The target is a BON domain-containing protein from Variovorax sp. PAMC 28711.

Target sequence: MKKTDARLRRDVLAELASEPSVDASFIGIEVDSGVVLLSGCVGTYTEKWRAQHAIERVGGVKAVVDEVDVELAQSSIRTDADIARSAQNVIEWITYLPVGSVYVDAHDGWVTLAGQLDWPFQKQGAEQCIASLTGVIGITNEIRLAAAMSMTTVGVDVDAAPELRARREPGRLRGPRTAQVPRAACRH

Starting minibinder: SKEEKEEIKEILKEILKAFKEDFKFYQTMFLKSDDSETKEMLLRMMKSLFESIVELVLLIEKLD

Predicted complex (target, then binder):
Amino acid sequence: MKKTDARLRRDVLAELASEPSVDASFIGIEVDSGVVLLSGCVGTYTEKWRAQHAIERVGGVKAVVDEVDVELAQSSIRTDADIARSAQNVIEWITYLPVGSVYVDAHDGWVTLAGQLDWPFQKQGAEQCIASLTGVIGITNEIRLAAAMSMTTVGVDVDAAPELRARREPGRLRGPRTAQVPRAACRH
Amino acid sequence: SKEEKEEIKEILKEILKAFKEDFKFYQTMFLKSDDSETKEMLLRMMKSLFESIVELVLLIEKLD
């Protein structure tokens, strides 16, 4: 049965309210024909990441446009060198692949991941780990899945499909600059 | 204390090592299996283990 936009919005709001790690007080939700627009701001990239993924799980959501800005507290700002080091460490701990299979770059709090992993859930897990690091305001995940493993994940419906969802292209130019602006700019 | 934190970290690292070994084993079985139902079960187990590995790594990182 097809949901109305009003019902879908209500379901999305309920899903966000049930997400314990996300303060949705400053997140705005708009729904148009199954497309959910997130706007406003959060204090950590973890909150942004979890909010988007929580909404993607709601039945009837066709796409999420994530325009939520990350406004880090001053004490949470880190140098790109520190972010890259932390990101490299956690990726090396969670992967079984040889050193150098995943490349990490950090610029103005924005982390780019590249290289190869075997499984979609590894790519997602790497992104989740980076999203949890202090200082991160955005992530571009360009990790490729190994060809043989990509072919074998096509047959697994429930867990292999999440990466096929439409996602808002990260606002790289807006994200880093917005995140380094004092909280007073958060209302964009 | 610092000594208690180091003891906890070592326990978590041993658990992490065991989970990573189990993940490798399940992946080997997945690649060997021809049965789609068995492959689905193994993939769900691998995903669950990897999620646990991620949580352990994040917990260990917090203790630093």
């Amino acid at each position: 049965m097809k949901k109305t936009d009003a019902r879908l919005r209500r379901d999305v709001l309920a899903e966000l309210a049930s997400e314990p790690s996300v303060d949705a007080s400053f997140i705005g939700i708009e729904v148009d024909s199954g497309v959910v627009l997130l706007s406003g701001c959060v204090g950590t990239y973890t909150e942004k990441w979890r909010a988007q993924h929580a909404i993607e799980r709601v039945g009837g959501v066709k796409a999420v446009v994530d325009e939520v800005d990350v406004e880090l507290a001053q004490s949470s700002i880190r140098t790109d060198a520190d972010i890259a080091r932390s990101a490299q460490n956690v990726i090396e701990w969670i992967t079984y692949l040889p050193v150098g299979s995943v490349y990490v770059d950090a610029h103005d709090g924005w982390v780019t991941l590249a290289g190869q992993l075997d499984w979609p859930f590894q790519k997602q897990g790497a992104e989740q780990c980076i999203a949890s690091l202090t200082g991160v305001i955005g992530i571009t995940n360009e990790i490729r899945l190994a060809a043989a493993m990509s072919m074998t994940t096509v047959g697994v419906d429930v867990d292999a499909a999440p990466e096929l969802r439409a996602r808002r292209e990260p606002g790289r130019l807006r994200g880093p600059r917005t995140a380094q602006v004092p909280r007073a700019a958060c209302r964009h | 204390s610092k000594e208690e934190k180091e003891e906890i970290k070592e326990i978590l690292k041993e658990i992490l090592k065991a989970f990573k070994e189990d993940f490798k084993f399940y992946q080997t079985m997945f690649l060997k299996s021809d049965d789609s139902e068995t492959k689905e079960m193994l993939l769900r187990m691998m995903k669950s283990l990897f999620e646990s590995i991620v949580e352990l790594v994040l917990l260990i990182e917090k203790l630093d």

Every structure and binding effect described here is a computed prediction, not a measurement.

Q: Were the binder to carry Q27->W/F50->E/I53->V/E61->P, how would it fare against the baseline, the best design so far?

A: Likely far worse, with no reliable placement on the target. In the starting binder, Q27 hydrogen-bonds to the target's W119, F50 rests against I94, F121 and Q122, I53 meets I94, and E61 meets V90. A charge at 50 in this largely nonpolar patch and a proline in the second helix are both plausible causes.

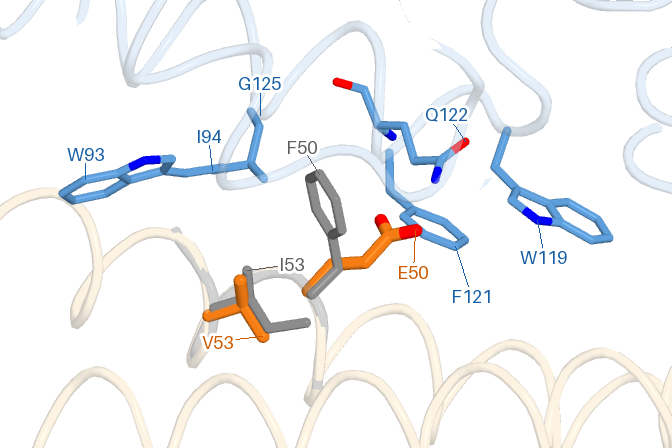
F50->E and I53->V on the baseline pose near the target's I94, F121 and Q122, with old side chains gray, new ones orange and target residues blue. In every panel, a dashed line is a polar contact in that particular model; only those that persist from model to model count as bonds in the text.

Q: Is K47->Y/F50->Y/V54->W/V57->F harmful or helpful?

A: Very harmful, the prediction suggests, and the binding pose becomes uncertain. All four positions face the target from the second helix: K47 at F121, F50 at I94, F121 and Q122, V54 at G125 and C129, and V57 at V90, W93 and I94. Every replacement is bulkier, so the helix may no longer fit.

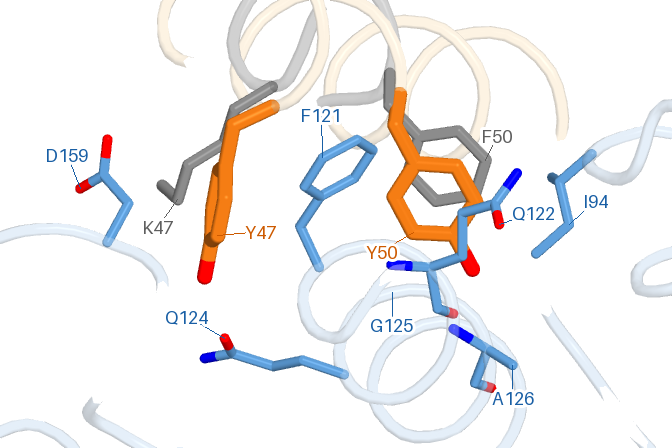
F50->Y and K47->Y laid onto the baseline pose, with the target's I94, F121 and Q122.

Q: What's the likely effect of F30->L/K47->Q/F50->Y?

A: Likely a large loss in binding, with no dependable pose. In the baseline, F30 lies against the target's W119, while K47 and F50 share F121. Tyrosine's hydroxyl may suit the nonpolar surroundings of position 50 poorly, though the other substitutions could matter as much.

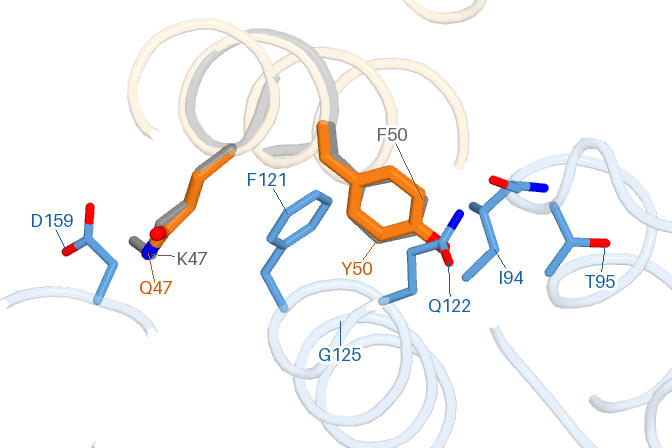
F50->Y and K47->Q placed on the baseline pose beside the target's I94, F121 and Q122.

Q: How would a binder carrying R44->K compare with the baseline?

A: Likely on par. Neither residue keeps steady contact with the target from this second-helix position, and the positive charge is preserved. The starting design remains the baseline.

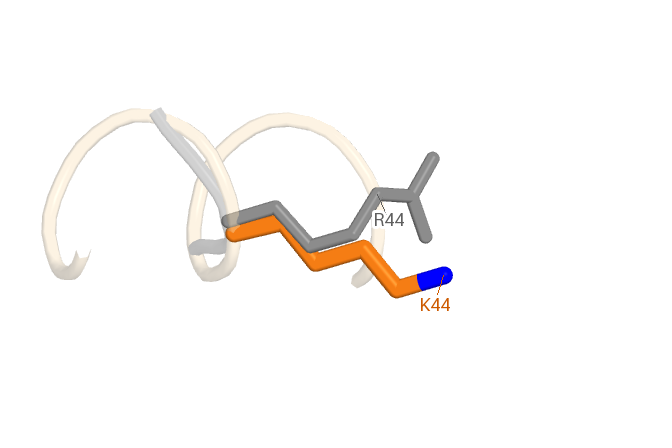
R44->K, with the old binder laid onto the new pose and no target residue close enough to draw.

Q: Does E37->A harm or help?

A: Neither, according to the prediction. Position 37, early in the second helix, has no lasting target contact as glutamate or alanine. The binder's L43 picks up the target's M151 to no evident benefit, and the substitution is not kept.

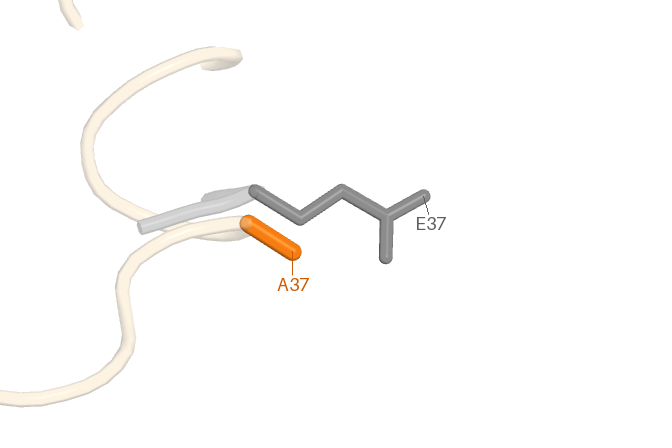
E37->A, with no target residue near enough to show.

Q: What is F19->D/E37->A/E40->A/V57->A likely to do?

A: Likely a gain in binding, and this design becomes the baseline. Only position 57 steadily touches the target: valine meets V90, W93 and I94, whereas alanine keeps just W93. The binder shifts, its K20 adds hydrogen bonds to the backbone of the target's E92 and T95, and its E61 reaches S86. A smaller side chain may let the helix settle differently, but V57->A is not tested alone, and only E37->A is known to make little difference by itself.

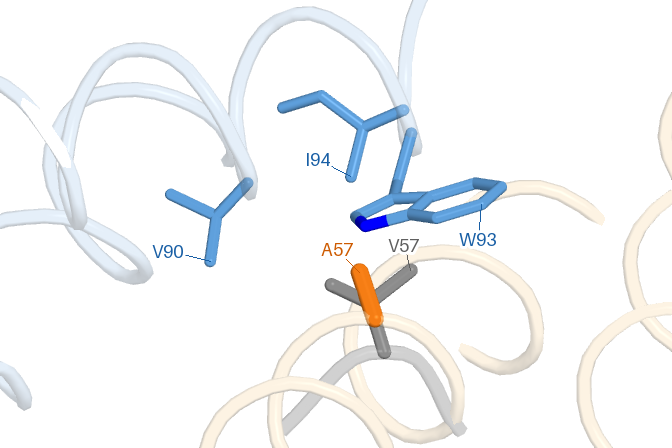
V57->A beside the target's V90, W93 and I94.

Q: Were the binder to carry F30->L/L31->A/M46->N, how would it fare?

A: Likely far worse than the baseline, in a shifted pose. Leucine at 30 keeps the target's W119 but loses V154, and alanine at 31 gives up a faint touch on M149. M46 lies against both W119 and F121, whereas the shorter, polar asparagine only grazes F121. Thinner nonpolar cover over these two rings probably contributes.

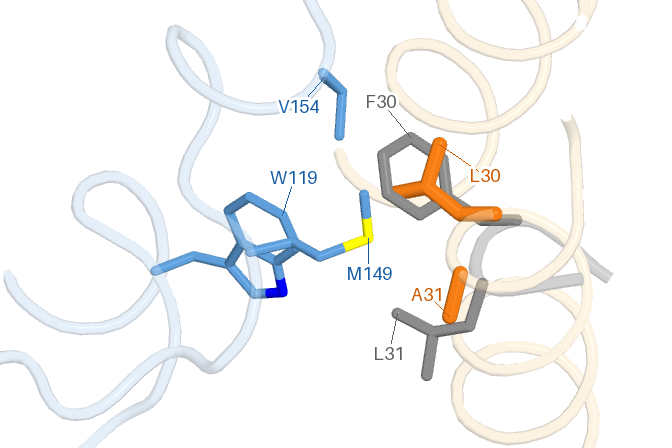
F30->L and L31->A with the target's W119, M149 and V154.

Q: Is L16->M/F30->L/K47->P/D64->A harmful or helpful?

A: Harmful, the model suggests. M16 still meets the target's W93, L30 meets W119 and V154, and P47 meets F121, while position 64 stays unengaged. The binder shifts, however, and despite new contacts from its K39, L43 and V54, its K20 loses the backbone hydrogen bonds to E92 and T95. Proline may distort the second helix and promote that movement.

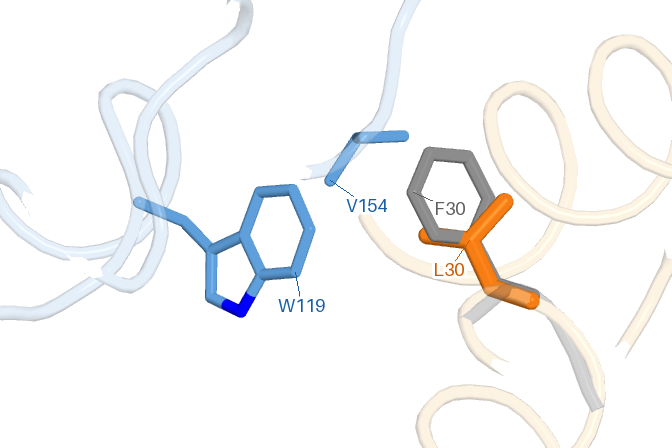
F30->L near the target's W119 and V154, with the old binder laid onto the new pose.

Q: What's the likely effect of L43->F/L58->R/I60->A?

A: Likely a loss in binding. F43 keeps the target's W119 and F121 but drops V154, and A60 still touches W93. Arginine at 58 retains C129, loses S132 and brings its positive charge near the target's R50, which probably repels it. The pose moves, and the binder's K20 loses its hydrogen bond to the W93 backbone.

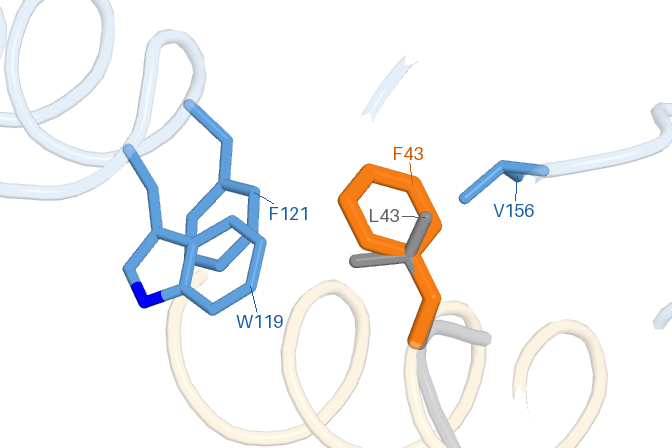
L43->F with the target's W119, F121 and V156, the old binder overlaid on the new pose.

Q: With L58->I, how would the binder fare against the baseline?

A: Likely better, so the substitution is carried forward. Leucine touches the target's C129 and S132, and isoleucine keeps both while adding Q128. The pose adjusts, bringing the binder's V54 against Q128 too. Isoleucine is just as nonpolar but branches nearer the backbone, a shape that seems to fit this target helix better.

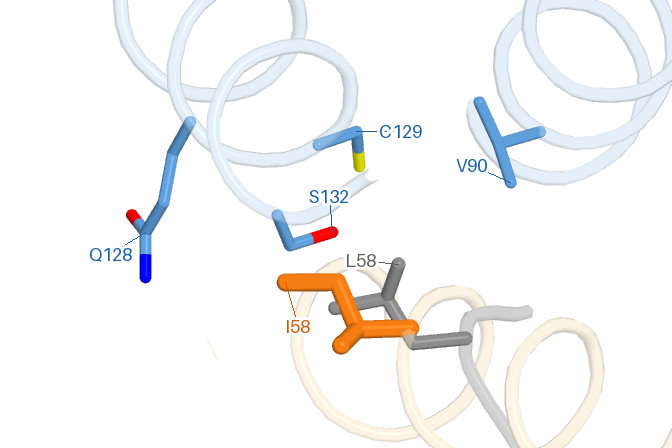
L58->I among the target's V90, Q128, C129 and S132.

Q: Is E61->A harmful or helpful?

A: Neither, by this prediction, and E61 stays. Glutamate hydrogen-bonds to the target's S86 and lies against V90 and W93, while alanine only brushes the latter two. These contacts near the end of the helix seem to add little overall, perhaps because water competes well for the hydrogen bond.

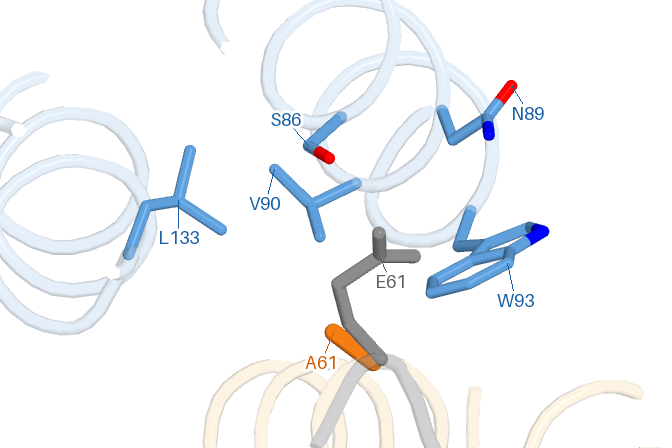
E61->A with the target's S86, V90 and W93.

Q: What effect is expected from K2->E/I60->L/D64->Q?

A: Likely a gain in binding, and all three join the baseline. Position 2 has no steady target contact either way, and leucine at 60 meets the target's W93 as isoleucine does. At the binder's tip, aspartate hardly reaches W93, but the longer, neutral glutamine rests against it. Fuller cover of that ring may explain the gain, although no substitution is isolated.

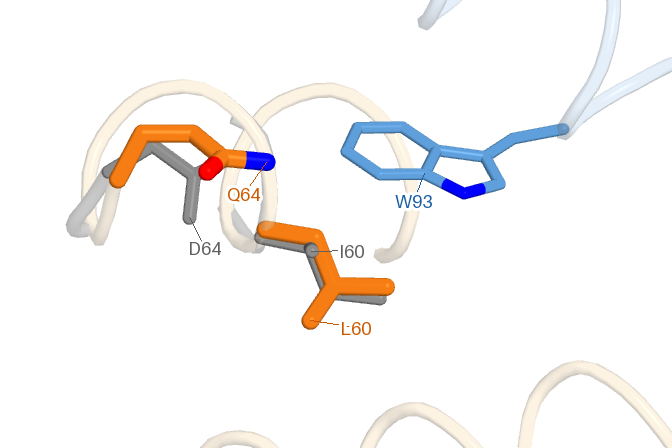
I60->L and D64->Q around the target's W93.

Q: Were the binder to carry F30->N/F50->I/V54->L/E61->I, how would it compare?

A: Likely far worse than the baseline, with no trustworthy pose. The design removes the F30 ring from the target's W119 and the F50 ring from I94, F121 and Q122. It also enlarges V54, which sits against G125, Q128 and C129. Since E61's hydrogen bond to S86 appears dispensable, these changes are likelier causes than losing that bond.

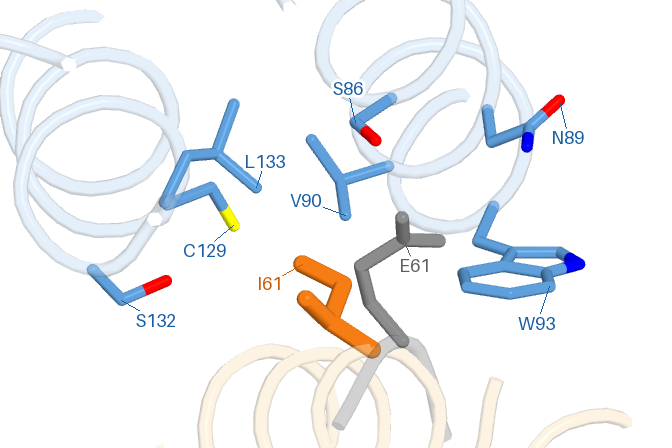
E61->I laid onto the baseline pose near the target's S86, V90 and W93.

Q: Does R44->L/M46->I/E61->K harm or help?

A: It is predicted to harm binding greatly. The pose shifts, L44 finds the target's V158 and L164, and K61 keeps glutamate's partners while adding L133. Isoleucine at 46 holds F121 but loses W119, as asparagine does in another poor design. Methionine's reach may therefore matter, though the contacts do not fully explain so large a drop.

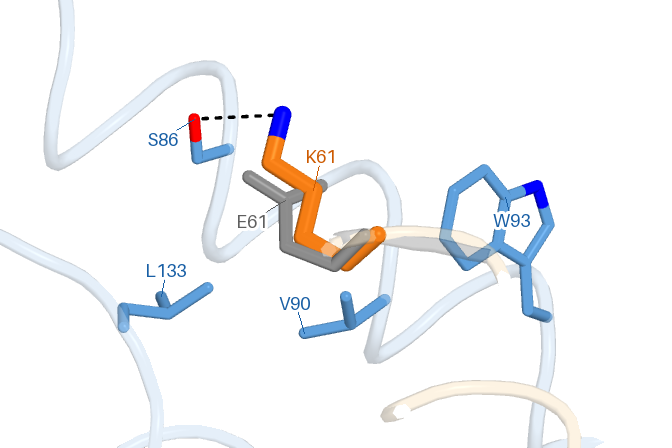
E61->K with the target's S86, V90, W93 and L133, the old binder laid onto the new pose.

Q: What's the likely effect of F23->R/E55->K/L60->V?

A: Likely a large loss in binding, and the model cannot place the binder with confidence. In the baseline, F23 lies against the target's Y96 and F121, E55 hydrogen-bonds to Q128, and L60 covers W93. Putting a charge among the aromatic rings at 23 may be costly, as may reversing the charge at 55 or shortening 60.

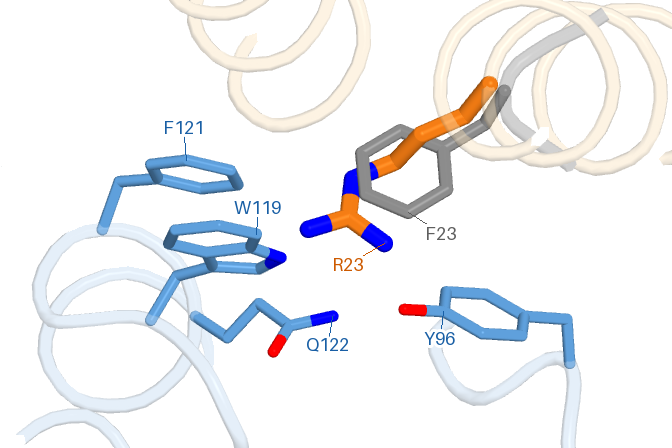
F23->R on the baseline pose beside the target's Y96, W119 and F121.

Q: How would a binder with L16->K/Q27->N/E55->D/L60->E fare?

A: Likely far worse than the baseline. Q27 hydrogen-bonds to the target's Y96 and W119, and E55 to Q128, but N27 and D55, each a carbon shorter, scarcely reach those partners. K16 and E60 still touch W93, E60 with a hydrogen bond, while the binder's E61 trades W93 for L133. Lost reach and charges replacing leucines around the tryptophan probably both count.

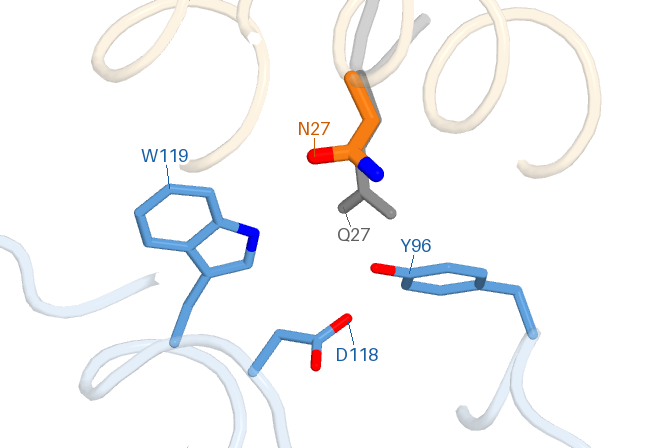
Q27->N with the target's Y96, D118 and W119.

The best design overall carries K2->E/F19->D/E37->A/E40->A/V57->A/L58->I/I60->L/D64->Q. It is predicted to bind far better than the start, with a confidently modelled interface.

Final sequence: SEEEKEEIKEILKEILKADKEDFKFYQTMFLKSDDSATKAMLLRMMKSLFESIVELAILLEKLQ

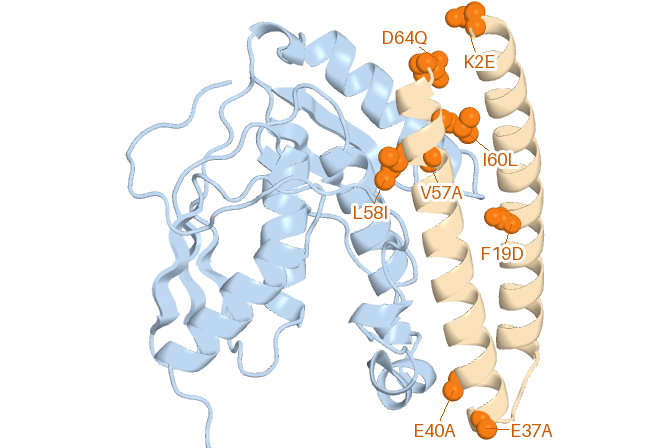
The final complex, with the target pale blue, the binder pale orange and side chains that differ from the start as orange spheres.

Q: What does this target want from a binder?

A: The predictions favor nonpolar cover for its aromatic residues. The binder's F23, F30, L43, M46 and F50, together with K47, cover the target's Y96, W119 and F121, and F50 and I53 meet I94. The target's W93 is surrounded by L16, a small A57, L60 and Q64. Along the target's G125 to S132, compact branched residues are favored at binder positions 54 and 58, and I58 is the only gain traced to a single substitution.

Polar side chains appear to need length: K20 to reach the target's backbone at E92, W93 and T95, Q27 to reach Y96 and W119, and E55 to reach Q128. Binder positions 37, 44 and 61 each tolerate the single substitution tried there.

The predictions disfavor replacing F30, M46 or F50, crowding positions 54 and 57, putting proline in the second helix, and placing charges at 16, 23, 50, 58 or 60. These warnings come from designs with several substitutions, so each is an inference.